Mutating a helical minibinder against FliJ

The starting design was an 89-residue minibinder that lay along the helices of its target, the flagellar protein FliJ from a Planctomycetaceae bacterium. Its third helix supplied most of the interface, with help from the second. All structures and changes in binding described here came from computation, not experiment.

Target sequence: MKRFHSRVESLHRVREQTEKLARLSAAVSQAQKHEADQQVQQTEREIQELSQMAAQNFGVGCSSTLMQSVMAAMAHSQQQLGENRQQQEQAELELTAAIERVAEAQKDVQVVDRFQEREFRQHRQRQMVDEEHVRTESSSRRHARRTKPHGNATTEAESHTTGEQR

Starting binder: MINIKEFFEEVKDLDPDEKLEKLEKYEKDLKKEVKEKRKELDKLREKLNKNASPMERLIIKIMIRRELNKFTRNARKELQKAIDILMER

A model of the two together, with the target as the first chain:
Amino acid sequence: MKRFHSRVESLHRVREQTEKLARLSAAVSQAQKHEADQQVQQTEREIQELSQMAAQNFGVGCSSTLMQSVMAAMAHSQQQLGENRQQQEQAELELTAAIERVAEAQKDVQVVDRFQEREFRQHRQRQMVDEEHVRTESSSRRHARRTKPHGNATTEAESHTTGEQR
Amino acid sequence: MINIKEFFEEVKDLDPDEKLEKLEKYEKDLKKEVKEKRKELDKLREKLNKNASPMERLIIKIMIRRELNKFTRNARKELQKAIDILMER
Repeated sequence: MKRFHSRVESLHRVREQTEKLARLSAAVSQAQKHEADQQVQQTEREIQELSQMAAQNFGVGCSSTLMQSVMAAMAHSQQQLGENRQQQEQAELELTAAIERVAEAQKDVQVVDRFQEREFRQHRQRQMVDEEHVRTESSSRRHARRTKPHGNATTEAESHTTGEQR
Repeated sequence: MINIKEFFEEVKDLDPDEKLEKLEKYEKDLKKEVKEKRKELDKLREKLNKNASPMERLIIKIMIRRELNKFTRNARKELQKAIDILMER
């Protein structure tokens, strides 16, 4: 009982920590997806702004050096847009995978939770049966010098046993 | 800046609760570094915008945005590496 109960608590703790890590990974992937979407939109706006700036300066006496800088910035932004769209696709795939890992981790925690809840009910039920046996034996053997340990038995170091009395 | 090898050495011998505490601290430290980088780049943008034409200010805006995005993306990648270490151990 004692060693089995400790193993279930350890498994529950590991499964909860795995779920927390999976949730954090999904939060990171969601932030990356949101950022990738924003980068595509922002780069599209930058290309429009550069095009408008170039059009406003066409034929107005704009230096060829400044115009070359705008055209270079536009070409670079169009290359960046292609890269951002690839990153957007990759971020979507990663987010989908991260959400699936959260769902699997949640299922794993629920399985352990149901098992632990069942074991808690069975332990409480056994404890009530044992207490009835002790009462029955004490009534039948009142004259026996049987001493029951008082105080906090070391077995009550397991928190679950203590929690059952409340 | 962000040292995943140092993180691995700090956590490899820790129990699971201690590993999570170190991960949460690592996440906070990475967010703080992104905040500081944003402040640094904002100051640089103000400096470069002095006496800049409207066209030059647009180019400066684009360049500064790209630097911040690269830094933020790298920070998120480092955080994901730390999470992967804890999940695979």

Each variant was made from, and compared with, the best design up to that point, called the parent sequence.

The first variant changed binder leucine 58 to glycine. The leucine had rested against the target's Glu49 and Leu50. Predicted affinity went sharply down. Gly58 lost those contacts and only grazed target Met53. Glycine has no side chain to bury and tends to destabilize helices, so both effects may have contributed.

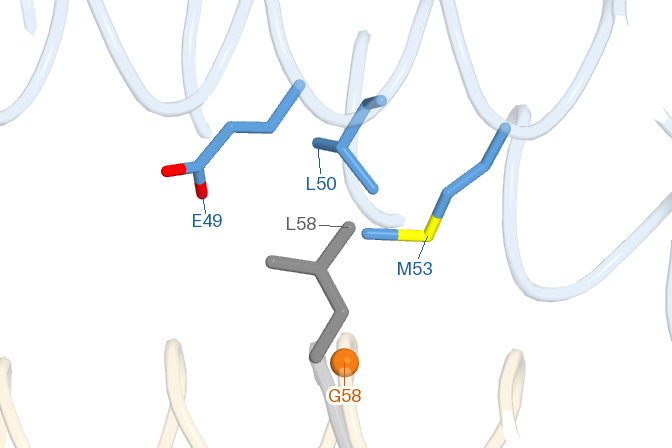
Binder leucine 58 to glycine, with the old residue in gray, the new one in orange, and target Glu49, Leu50 and Met53 in blue. Here and below, any dashes link polar atoms that lie close in one sampled model; the text goes by what most predictions agree on, which may be fewer bonds.

The next variant paired glutamate 27 to isoleucine with leucine 86 to tryptophan. The glutamate had brushed target Leu24, and the leucine had sat against target Leu21. The pair was predicted to lower affinity. Ile27 settled onto target Leu24, but Trp86 scarcely reached Leu21. Binder Ile83 also lost target Leu24, and binder Arg73 its hydrogen bond to target Gln87. Tryptophan may have fitted poorly, though neither mutation was tested alone.

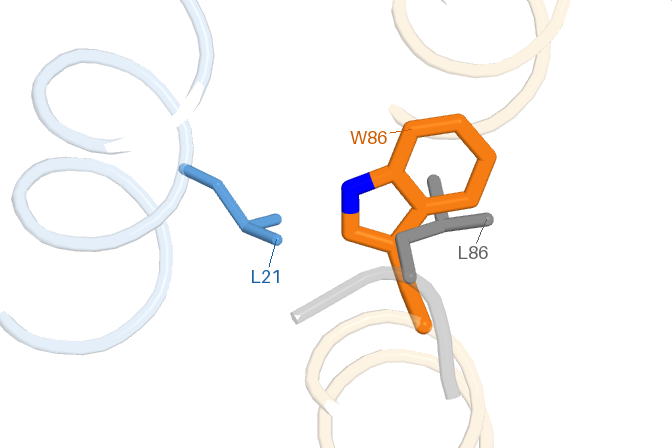
Binder leucine 86 to tryptophan, beside target Leu21.

Isoleucine 83 to phenylalanine altered a binder residue nestled among target Leu21, Leu24 and Ser25. With it in place, modelled binding fell. The ring kept Leu24 and Ser25, but both it and binder Leu86 lost target Leu21. A larger, stiffer side chain probably disturbed this patch, and new contacts at the helix's other end apparently did not compensate.

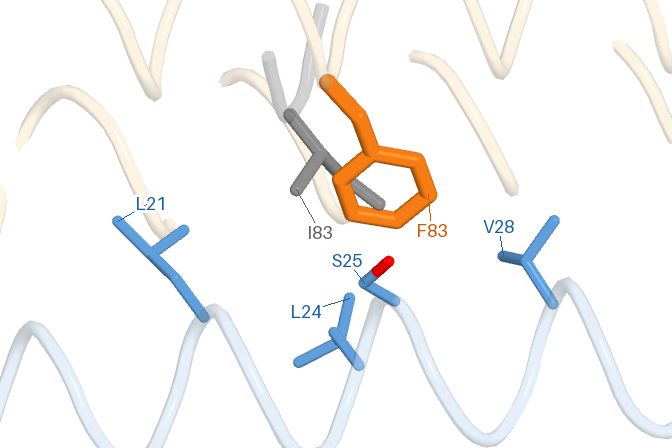
Binder isoleucine 83 to phenylalanine, with target Leu21, Leu24, Ser25 and Val28.

Leucine 23 to glutamate put a charge on the binder's second helix, where the leucine had leaned on target Leu24. Checked in silico, it looked like a wash. Glu23 hardly met Leu24, while binder Gln80 gained target Val28 and binder Arg73 lost its bond to target Gln87. The leucine's contact seemed to matter little, and the starting design remained the parent sequence.

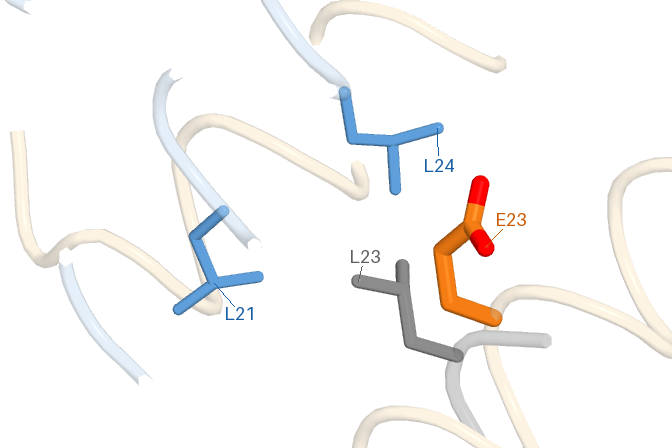
Binder leucine 23 to glutamate, near target Leu21 and Leu24.

Arginine 66 to histidine replaced a binder side chain that hydrogen-bonded to target His76 and Ser77 and lay against His76. The computed effect on binding was favorable, and this became the parent sequence. His66 hydrogen-bonded to target Glu46 and His76 and fitted against target His76, Ser77 and Gln80. Binder Ile59 and Met63 gained packing around target Ala73, although binder Lys61 lost its salt bridge and Arg73 its hydrogen bond. The compact ring may have let the helices sit closer together.

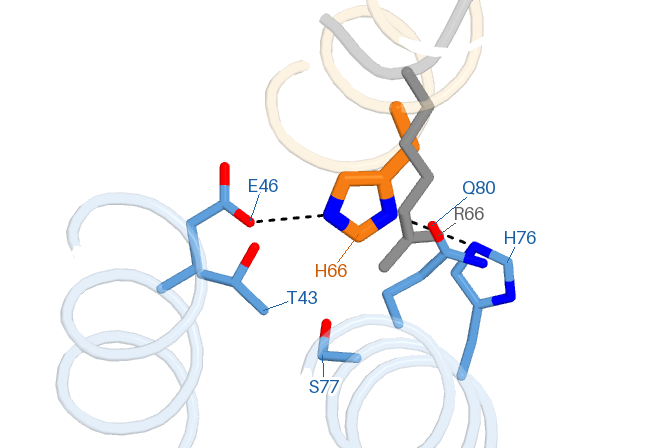
Binder arginine 66 to histidine, among target Thr43, Glu46, His76, Ser77 and Gln80.

Next came binder glutamine 80 to phenylalanine together with methionine 87 to arginine. The glutamine had hydrogen-bonded to target Ser25, and the methionine had touched target Leu21 and Ala22. Predicted affinity went up, and both mutations were carried forward. Phe80 spread across target Val28, Ser29 and Gln32, while Arg87 took over the bond to Ser25, despite sitting near the like charge of target Arg101. Burying more surface while keeping that bond plausibly helped, but the gain belonged to the pair.

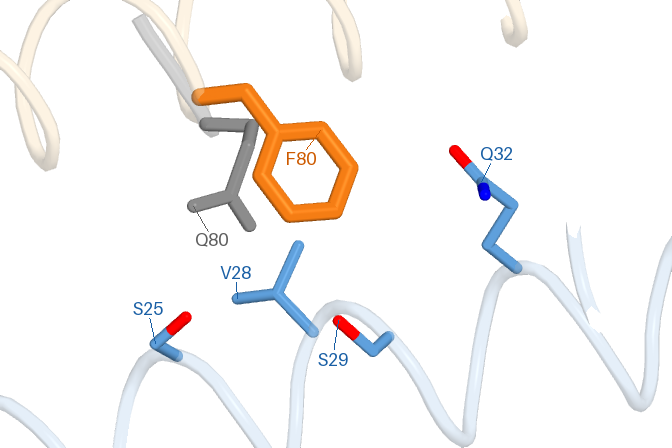
Binder glutamine 80 to phenylalanine, with target Ser25, Val28, Ser29 and Gln32.

Arginine 76 to phenylalanine changed a binder residue that lay along target Val28 and Gln32 and formed a salt bridge with Glu35. The variant was predicted to enhance affinity and became the parent sequence. Phe76 covered target Val28, Ala31, Gln32 and Glu35, and binder Asn69 gained a hydrogen bond to target Asn84. Small nonpolar residues like valine and alanine leave room for a ring, and covering them was probably worth more than a salt bridge competing with water.

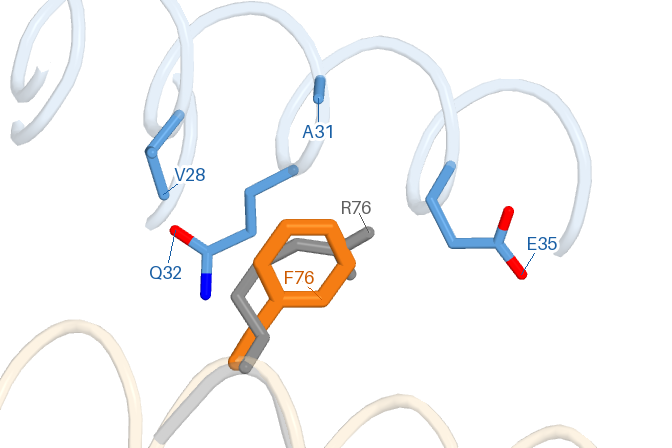
Binder arginine 76 to phenylalanine, with target Val28, Ala31, Gln32 and Glu35.

Another variant combined aspartate 17 to glutamate with arginine 87 to glutamate. The aspartate had hydrogen-bonded to target Gln17, and the arginine to target Ser25, beside Arg101. With both in place, predicted binding stayed about level, and neither was kept. The hydrogen bonds gave way to packing, Glu17 against target Gln17 and Glu87 against target Leu21. Relief of charge repulsion may have offset the lost bonds.

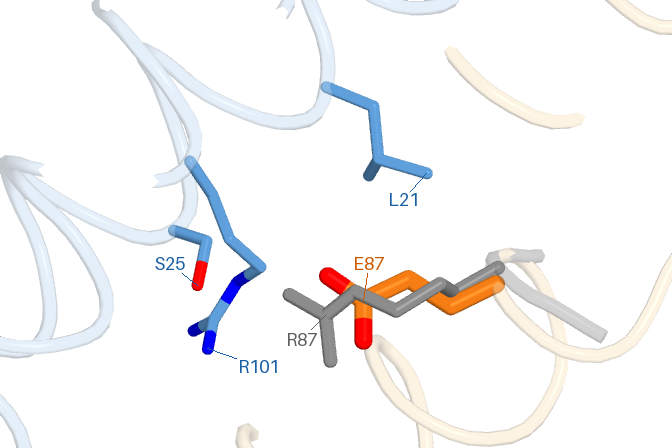
Binder arginine 87 to glutamate, with target Leu21, Ser25 and Arg101.

Asparagine 69 to aspartate added a charge where the binder touched target Gln39 and hydrogen-bonded to Asn84. In silico, it looked like neither an upgrade nor a downgrade, and the parent sequence stood. Asp69 kept Gln39 but lost the bond and sat near the like charge of target Glu35. Hydrogen bonds gained from binder His66 to target His76 and binder Arg73 to target Gln39 may have balanced the cost.

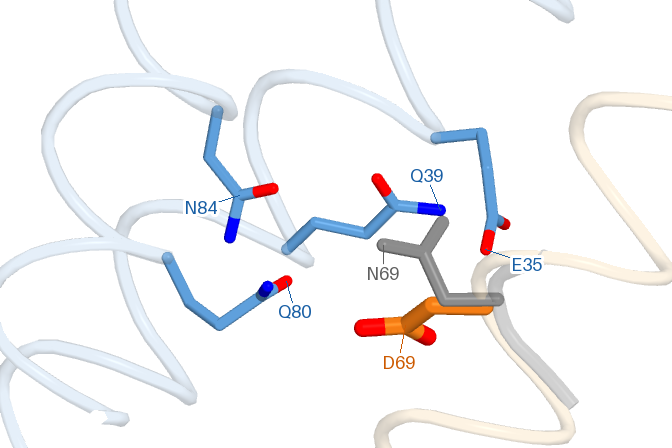
Binder asparagine 69 to aspartate, with target Glu35, Gln39, Gln80 and Asn84.

Lysine 81 to glutamate reversed the charge of a binder residue with no lasting hold on the target. The computed call was neutral, and the lysine stayed. Glu81 did not engage the target either, which likely explained the indifference.

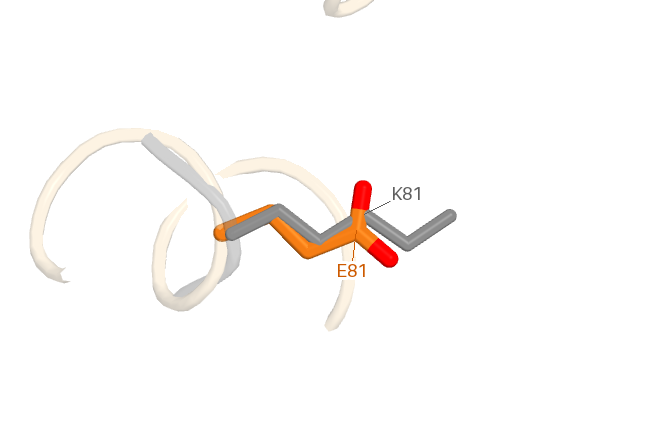
Binder lysine 81 to glutamate, with no target residue close enough to draw.

Methionine 55 to leucine changed the binder's contact with target Met53, Leu66 and Val70. Predicted affinity was essentially flat, so the methionine remained. Leu55 met the same residues, suggesting that this greasy patch accepted either medium-sized hydrophobic side chain.

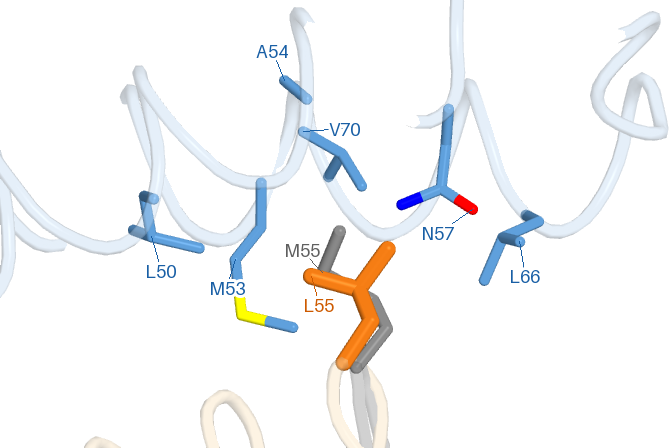
Binder methionine 55 to leucine, with target Leu50, Met53, Ala54, Asn57, Leu66 and Val70.

Proline 16 to serine altered a residue early in the binder's second helix that rested on target Gln17. The variant was classed as affinity-preserving in the prediction and was not adopted. Ser16 rested there too, so the contact did not appear to need proline's ring.

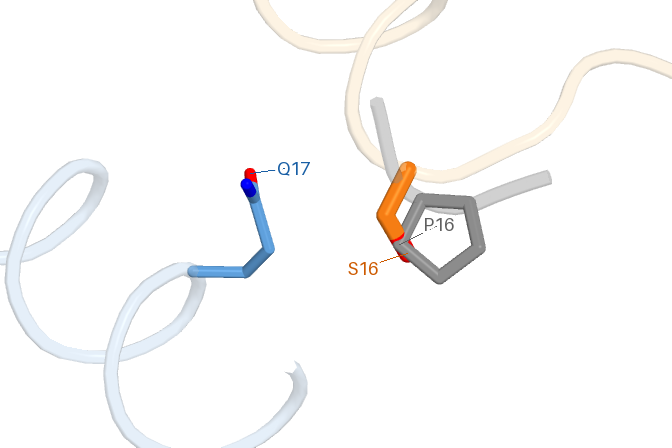
Binder proline 16 to serine, beside target Gln17.

Methionine 63 to leucine replaced a binder side chain lying against target His76. With leucine in place, modelled binding held roughly steady, and the parent sequence was unchanged. The shorter Leu63 only skimmed His76, while binder Met55 picked up target Asn57. The weakened contact was probably minor, or was offset.

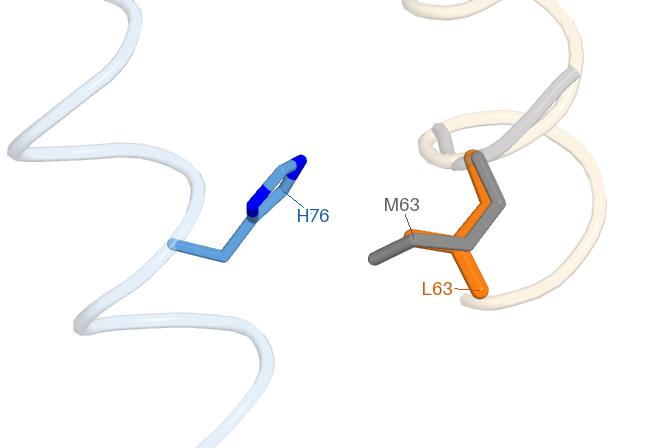
Binder methionine 63 to leucine, beside target His76.

Proline 16 to glycine returned to the binder position that leaned on target Gln17. The computational check showed little difference, and proline was retained. Gly16 all but lost the contact. Together with the serine result, this suggested that packing here contributed little.

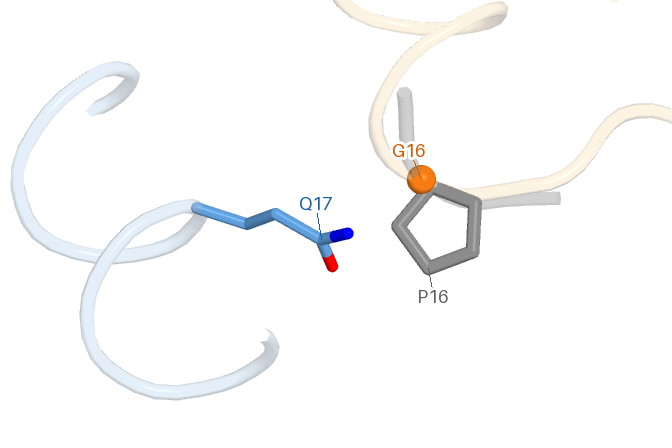
Binder proline 16 to glycine, beside target Gln17.

Aspartate 15 to glutamate came with isoleucine 62 to valine. The aspartate sat in a binder loop without a stable target contact, while the isoleucine pressed on target Glu46 and Leu50. The predicted effect was neutral, and neither was carried forward. Glu15 remained unengaged, and the smaller Val62 kept Glu46 but lost Leu50. New packing by binder Met55 on target Asn57 and Cys62, and binder Glu56 on target Leu66, may have made up the difference.

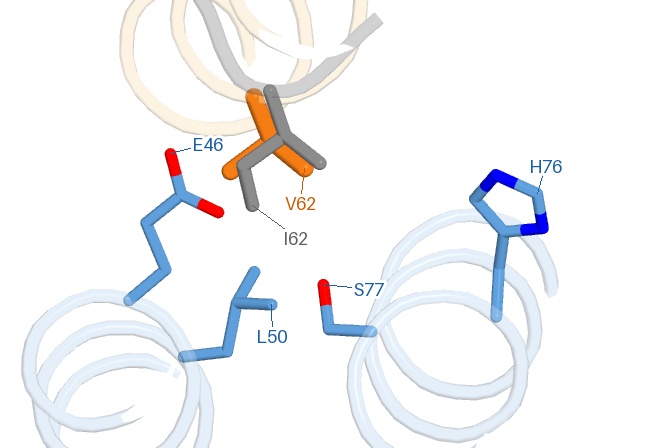
Binder isoleucine 62 to valine, with target Glu46, Leu50, His76 and Ser77.

Proline 54 to phenylalanine enlarged a binder residue that had only brushed target Met53. Predicted affinity came out about flat, and the mutation was left behind. Phe54 lay against Met53 and nearby binder methionines gained contacts, while binder Leu20 lost target Gln17. The contacts did not clearly explain why the added packing brought no benefit.

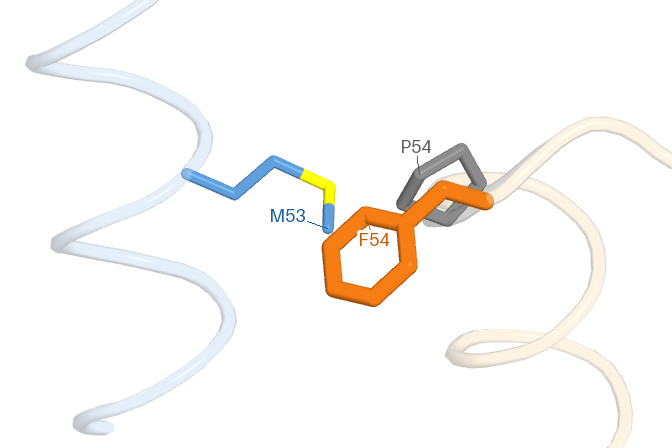
Binder proline 54 to phenylalanine, beside target Met53.

The best design overall carried arginine 66 to histidine, arginine 76 to phenylalanine, glutamine 80 to phenylalanine and methionine 87 to arginine. It was predicted to be far better than the starting design, and its interface was modelled with confidence.

Final binder: MINIKEFFEEVKDLDPDEKLEKLEKYEKDLKKEVKEKRKELDKLREKLNKNASPMERLIIKIMIRHELNKFTRNAFKELFKAIDILRER

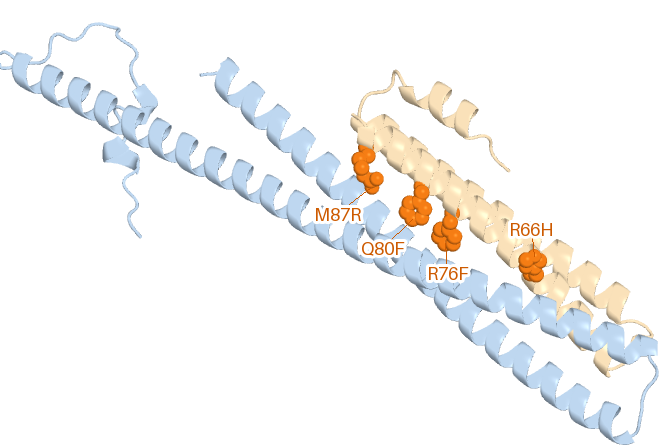
The final complex, with the target in pale blue, the binder in pale orange and the side chains that differ from the start as orange spheres.

Against this target, the predictions favored a long binder helix with hydrophobic stretches on either side of a polar middle. At one end, they favored phenylalanine at binder position 76, over target Val28 and Ala31, next to a phenylalanine at 80 that was only tested as part of a pair. At the other, they favored keeping binder Leu58 against target Glu49 and Leu50, with methionine or leucine at 55. In the middle, histidine was preferred to arginine at binder position 66, facing target His76 and Gln80. Binder Arg65 and Lys61 formed salt bridges there with target Glu46 and Glu49, though neither was mutated to test its worth.

The predictions argued against glycine at binder position 58 and against bulky rings near target Leu21, where isoleucine beat phenylalanine at 83 and, less certainly, leucine suited 86 better than tryptophan. Binder positions 16, 23, 54, 63, 69 and 81 tolerated the mutations tried, and arginine did not appear essential at 87. Aromatic bulk was favored only around target Val28, where a ring seemed to have room to lie against the helix.